The target, UPF0235 protein SacazDRAFT_01439 from Actinomycetes: MRFAVRVKAGAKRDVVGGTWNGALGEALVVSVRAPAVDGKANAAVCTVLAHAFGVRARDVTVVKGQRSRDKLVELPDGGGTADRLAELRDAETRGSG

The starting nanobody: QVQLQESGGGLVQPGGSLRLSCAASGFPINSYLVSWVRQAPGEGREWVSYISGRSGFTYYADSVKGRFTIARDNVKNTLYLLMDSLKSDDTAVYYCARLLSDGFTLDLDDPPYVWGQGTQVTVSS

Co-folded model of the target and the binder:
Amino acid sequence: MRFAVRVKAGAKRDVVGGTWNGALGEALVVSVRAPAVDGKANAAVCTVLAHAFGVRARDVTVVKGQRSRDKLVELPDGGGTADRLAELRDAETRGSG
Amino acid sequence: QVQLQESGGGLVQPGGSLRLSCAASGFPINSYLVSWVRQAPGEGREWVSYISGRSGFTYYADSVKGRFTIARDNVKNTLYLLMDSLKSDDTAVYYCARLLSDGFTLDLDDPPYVWGQGTQVTVSS
């Protein structure tokens, strides 16, 4: 399954949740502590997404936007993966409180 | 007030079975991501399994896939971990944890989680 991701590097913690609408359309927000240097942010993105979707980090691939905060990511499509993506995209829309 | 209370731990032989329970109060068990996390002596915390709030998406660590089952009972407001084919490597304190939002974080020591007190599981012959 491929989907758009918006990456916030150098954040206070590794978090997955929320939607950002931008150049790649509706993107899942991913914040990582790792800096945006030498692939460190990409490795951290793959790791947190692996845990969020129940896959191995090695099976998460940045397909497009390797050097951009707007990325296309691919991971194995198991049962419920699309529903999990939708749930994570929606997580911060209720969190205004 | 949000609270979690684990129970059902104990001493079992290899190949045995246990059911852990996590009684939740202060929130509906099906509204937030809830998880089982374990910590063996001298080790860091390890994700065992979680179930997400609204979609009910389940995750299992590779080390427990096919042996453990996460479930919830919305009437009793209780999370369960059904453990079968137990091995010595499963020996740990098992914690129930709730994420404060529908999102997901790897930082298990961060305030976004509410933790129970833990229940000891010991697998020994």

The nanobody met its target mainly through two loops (numbering runs sequentially along each chain, with no antibody scheme). CDR2 lay against the target helix carrying R84 and E87, with its aromatic residues reaching toward target H51 through G54. CDR3 covered the helical face formed by target V48, H51 and A52, paired with the target strand at V16, and extended to the target loop at R13 and D14. All structures and outcomes here are model predictions, untested by experiment. Each mutant was made from the best design so far, the template, and compared with it.

G53Y put a large ring on a CDR2 glycine whose backbone hydrogen-bonded to target E87. The mutant was predicted to underperform the template and was dropped. It had no reliable binding pose, so I can only suggest that this turn needs the small size or backbone freedom of glycine.

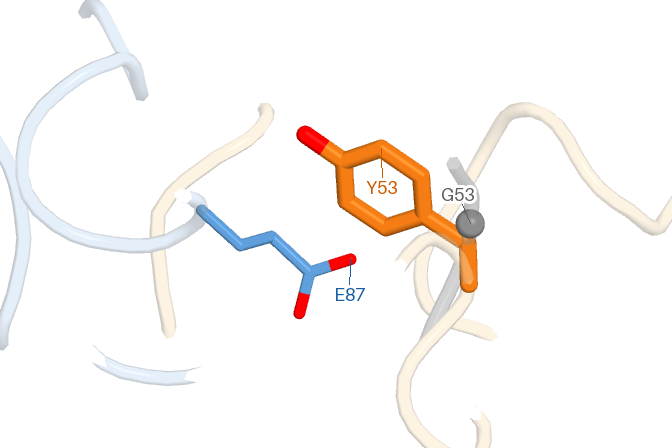
G53Y beside target E87, with the old residue in gray, the new side chain in orange and the target in blue. These views use one predicted model apiece and draw its polar contacts as dashes; the text counts only contacts that most of the models share.

R54D+D110Q altered a charge in each loop. Binder R54 had formed a salt bridge with target D90 and a backbone hydrogen bond to E87, while binder D110 paired with target R13. The changes left the nanobody a far weaker binder in the prediction, and the template stayed. No dependable complex emerged. An aspartate near the acidic target helix is a plausible culprit, but neither change was tried alone.

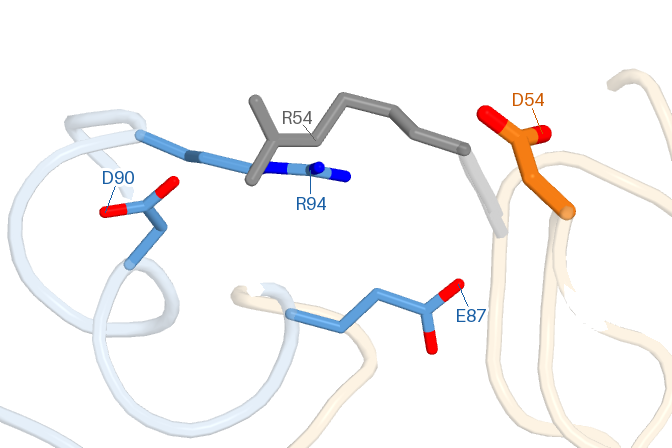
R54D with target E87, D90 and R94.

L33I moved the branch point of a CDR1 side chain that only grazed target R84. This sharply reduced predicted binding and was not kept. The mutant could not be placed with confidence, and so slight an original contact does not explain the loss. Perhaps leucine supports the neighboring loops.

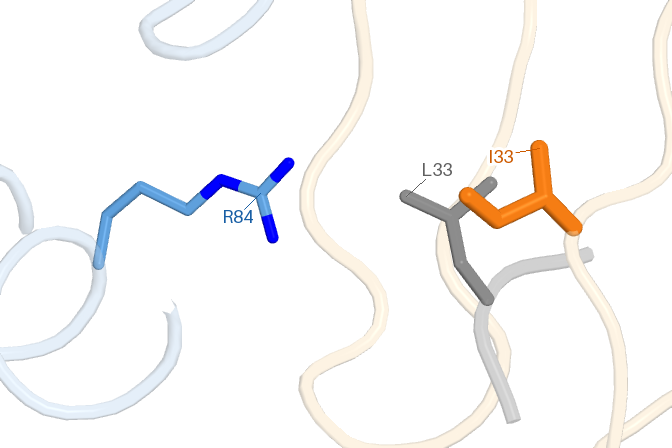
L33I near target R84.

L106P replaced a CDR3 leucine that rested on target T47, V48 and H51. The proline mutant was predicted to outbind the template and took its place. P106 kept target V48 and H51 and exchanged T47 for D14. Binder W47 also reached target H51, while binder F104 lost contact with V48. Proline restricts the backbone, so it may have held the loop in a suitable shape while still offering a nonpolar surface.

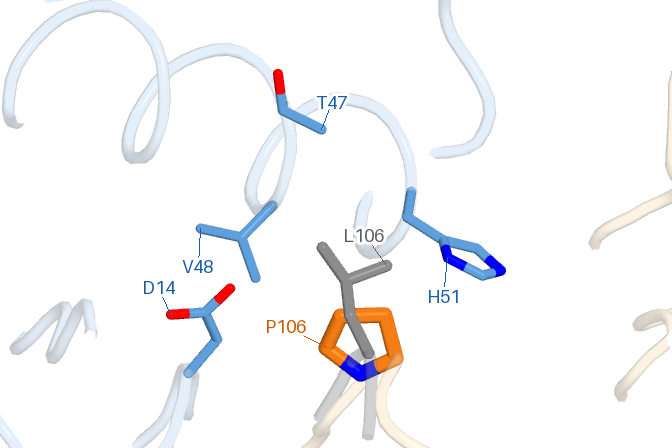
L106P among target D14, T47, V48 and H51.

S55K+G56K placed adjacent lysines in CDR2. Binder S55 had leaned on target D83 and E87, hydrogen-bonding to E87 through both backbone and hydroxyl, whereas G56 merely brushed it. The pair made for a much weaker predicted binder and was discarded. Its pose was uncertain. Lysines might seem suited to an acidic helix, but long, flexible side chains probably cannot reproduce a compact turn fitted around a carboxylate.

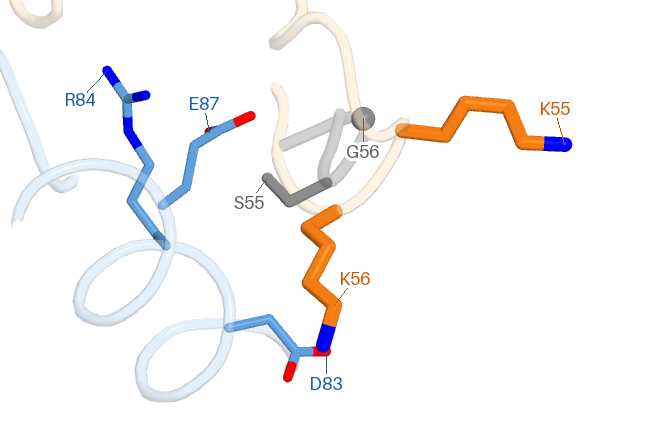
S55K+G56K superimposed on the template's pose, with target D83, R84 and E87.

F104W enlarged the CDR3 ring lying on target H51 and A52, at a residue whose backbone paired with that of target V16. Computed binding fell steeply, so phenylalanine stayed. There was no trustworthy pose to inspect, though the indole may simply be too bulky for the space between helix and strand.

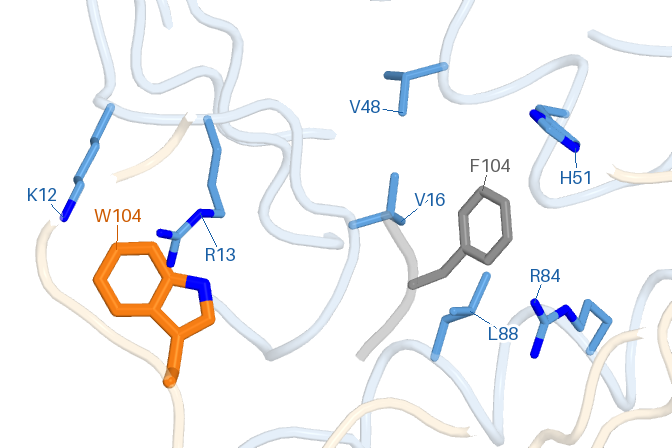
F104W overlaid on the template's pose, with target residues including V16, V48, H51 and L88.

G103H+P112N changed two CDR3 positions. Binder G103 had only skimmed target V16 and A91, and P112 had no persistent contact in this template. The double mutant outbound the template in the model, and both changes were carried forward. H103 nestled against target V15, V16, G17, A91 and E92 and hydrogen-bonded to the G17 backbone. N112 scarcely reached target R13, and binder W47 let go of H51. The histidine's broad footprint is an attractive explanation, but its effect was not separated from that of N112.

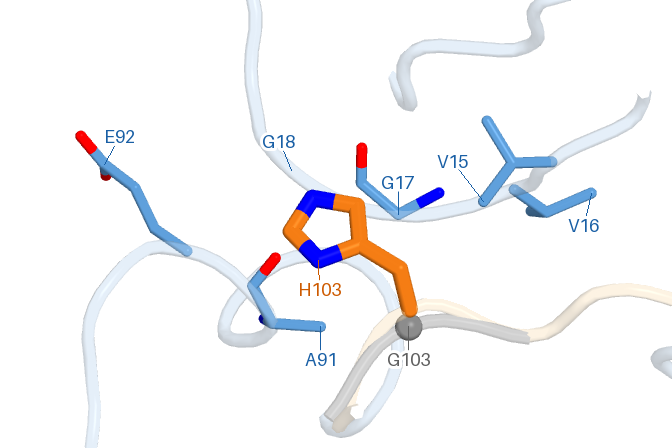
G103H with target V15 through G18, A91 and E92.

F104N swapped the ring covering target H51 and A52 for a small amide. It left the nanobody a far weaker predicted binder and was rejected. N104 retained the backbone pairing with target V16, touched A52 and hydrogen-bonded to H51. Binder W47 and D110 gained packing against target H51 and R13, respectively, while binder F57 lost target G80. The added contacts apparently could not repay the loss of aromatic surface.

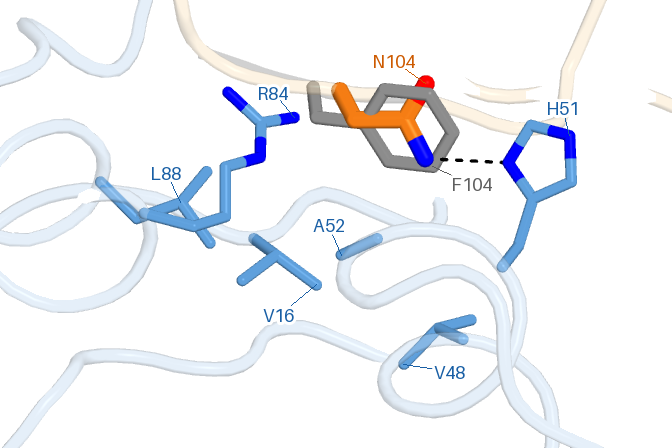
F104N amid target V16, V48, H51, A52, R84 and L88.

T105K lengthened a CDR3 residue whose hydroxyl hydrogen-bonded to the backbone of target D14. The change greatly reduced modelled binding, and threonine was retained. No convincing pose was found. Lysine would forfeit that short hydrogen bond and might also be repelled by nearby target arginines.

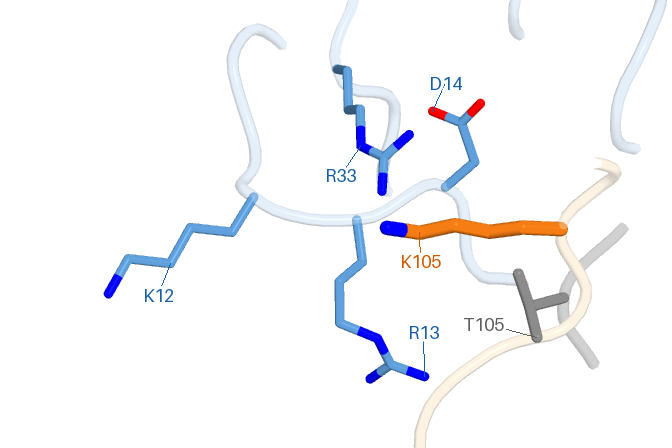
T105K laid onto the template's pose, with target K12, R13, D14 and R33.

Y113F removed the hydroxyl from a CDR3 residue with no lasting target contact. This mutant was predicted to bind better than the template and replaced it. F113 also stayed clear of the target, although binder Y50 recovered a hydrogen bond to target R84 seen in the starting design. Any benefit was presumably indirect, since contacts at position 113 do not explain it.

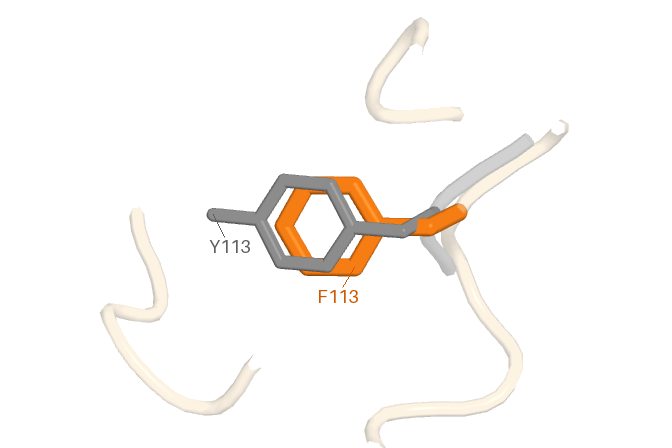
Y113F, with no target residue close enough to draw.

R54K+D107Y involved both loops. Binder R54 now hydrogen-bonded to target E87 through its backbone and reached the E87 main chain with its side chain, while binder D107 formed a salt bridge with target R33. The result was a much weaker computed binder, so the template stood. K54 kept only its backbone bond. Y107 lay against target D14 and R33 and hydrogen-bonded to D14, and binder H103 lost target V15. Losing either the guanidinium or the salt bridge could have been responsible.

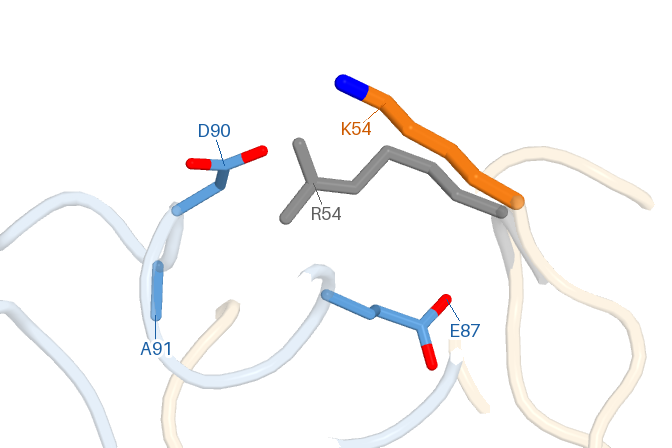
R54K with target E87, D90 and A91.

Y50V shortened the CDR2 tyrosine that hydrogen-bonded to target R84 and the backbone of H51 and A52. The valine mutant fell far short of the template in predicted binding and was set aside. Its placement was unreliable, but valine has neither the reach nor the hydroxyl to link those two helices, which probably accounts for the loss.

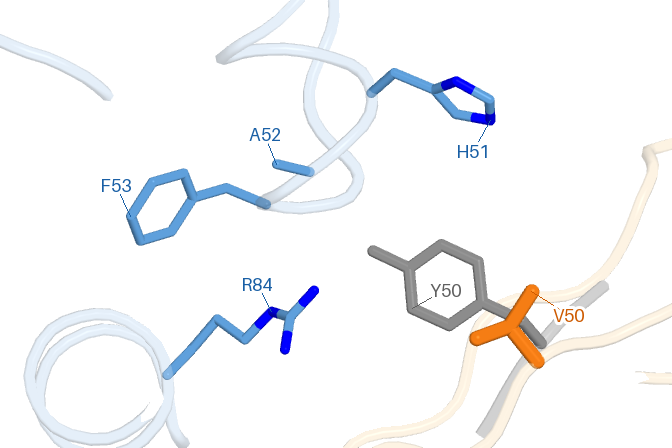
Y50V with target H51, A52, F53 and R84.

Y59Q replaced a CDR2 ring resting against target H51 and G54. It left the nanobody a far poorer binder in the model and was not adopted. With no settled pose, I can only infer that a flexible amide covers the end of this helix less well than a flat ring.

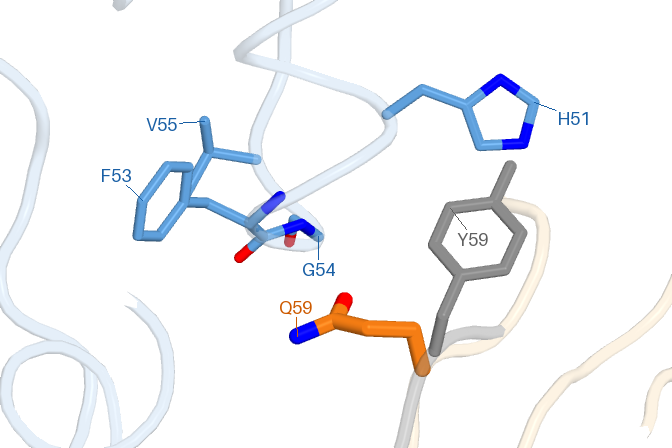
Y59Q superimposed on the template's pose, near target H51, F53, G54 and V55.

F104Q put a longer amide than asparagine in place of the ring on target H51 and A52. Predicted binding dropped heavily, and the template was unchanged. The model gave no secure pose. Extra length evidently did not make a polar side chain an adequate substitute.

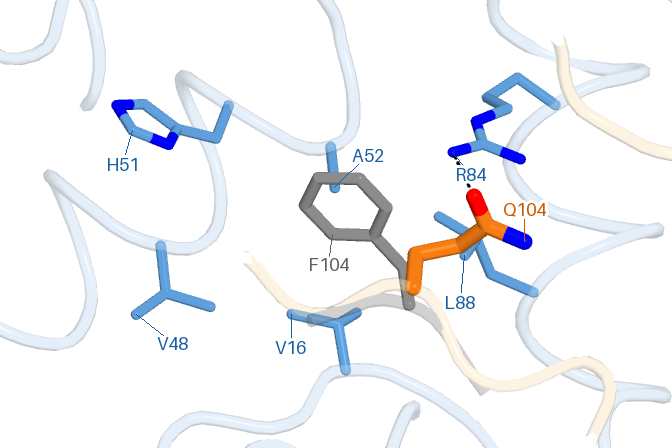
F104Q surrounded by target V16, V48, H51, A52, R84 and L88.

F104S cut the same ring, with its contacts to target H51 and A52, down to a small hydroxyl side chain. The mutant was predicted to underperform the template by a wide margin and was dropped. S104 kept the V16 backbone pairing and the A52 contact but lost H51. The backbone of binder T105 gained a hydrogen bond to target H51, binder H103 lost target E92, and binder D102 came close to the like charge of target E87. Backbone pairing thus seemed insufficient without a well-fitted ring.

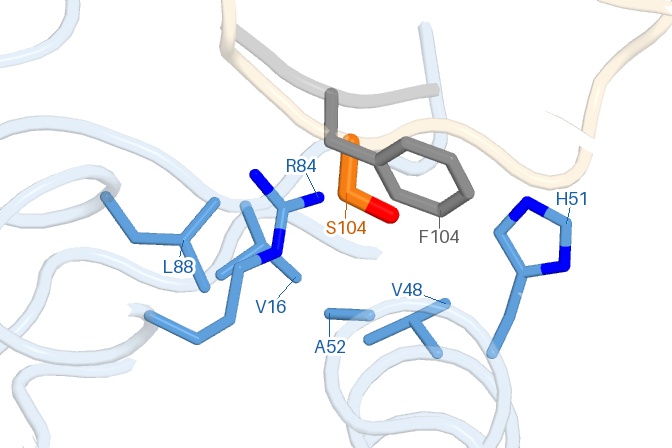
F104S with target V16, V48, H51, A52, R84 and L88.

F57D introduced a carboxylate where a CDR2 ring had packed against target F53, G80 and R84. This strongly reduced expected binding, and phenylalanine remained. No credible pose resulted. Aspartate could in principle pair with R84, but this patch probably needs nonpolar cover more than a countercharge.

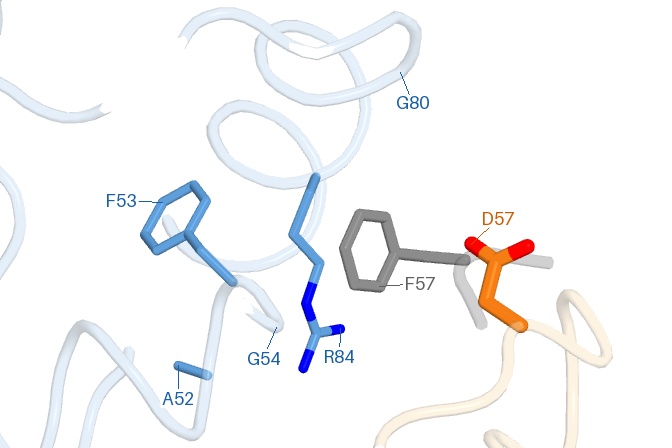
F57D near target A52, F53, G54, G80 and R84.

The best design overall carried G103H+L106P+P112N+Y113F. It was predicted to bind far better than the start, and its interface was modelled with confidence.

Its sequence: QVQLQESGGGLVQPGGSLRLSCAASGFPINSYLVSWVRQAPGEGREWVSYISGRSGFTYYADSVKGRFTIARDNVKNTLYLLMDSLKSDDTAVYYCARLLSDHFTPDLDDPNFVWGQGTQVTVSS

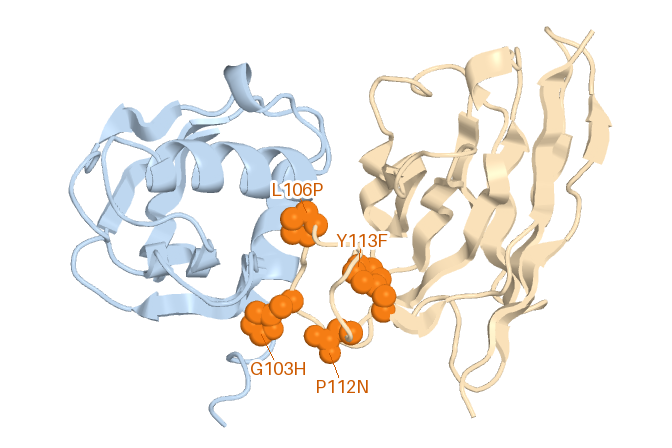
The whole final complex, with the target in pale blue, the binder in pale orange and side chains that differ from the start as orange spheres.

For this target, the predictions favor aromatic residues at binder positions 50, 57 and 59 over the helices, with the Y50 hydroxyl linking target R84 to the backbone of H51 and A52. They also favor a compact CDR2 turn around target E87, built from binder S52, G53, R54 and S55. In CDR3, position 104 appears to need a ring of just phenylalanine's size, since larger, smaller and polar replacements all fared much worse. Beside it, the preferred design has a threonine at 105 to bond with the target backbone, a proline at 106 against the helix, and a histidine at 103 (tested only with N112) along the strand. Binder aspartates 107 and 110 meet target R33 and R13, though neither was changed in isolation.

The predictions argue against trading the interface rings for small or polar side chains, adding bulk at binder position 53, or putting lysines where short hydroxyl side chains make hydrogen bonds. Residues with little or no target contact deserve care too, since the model preferred phenylalanine to tyrosine at binder position 113 and strongly preferred leucine to isoleucine at 33.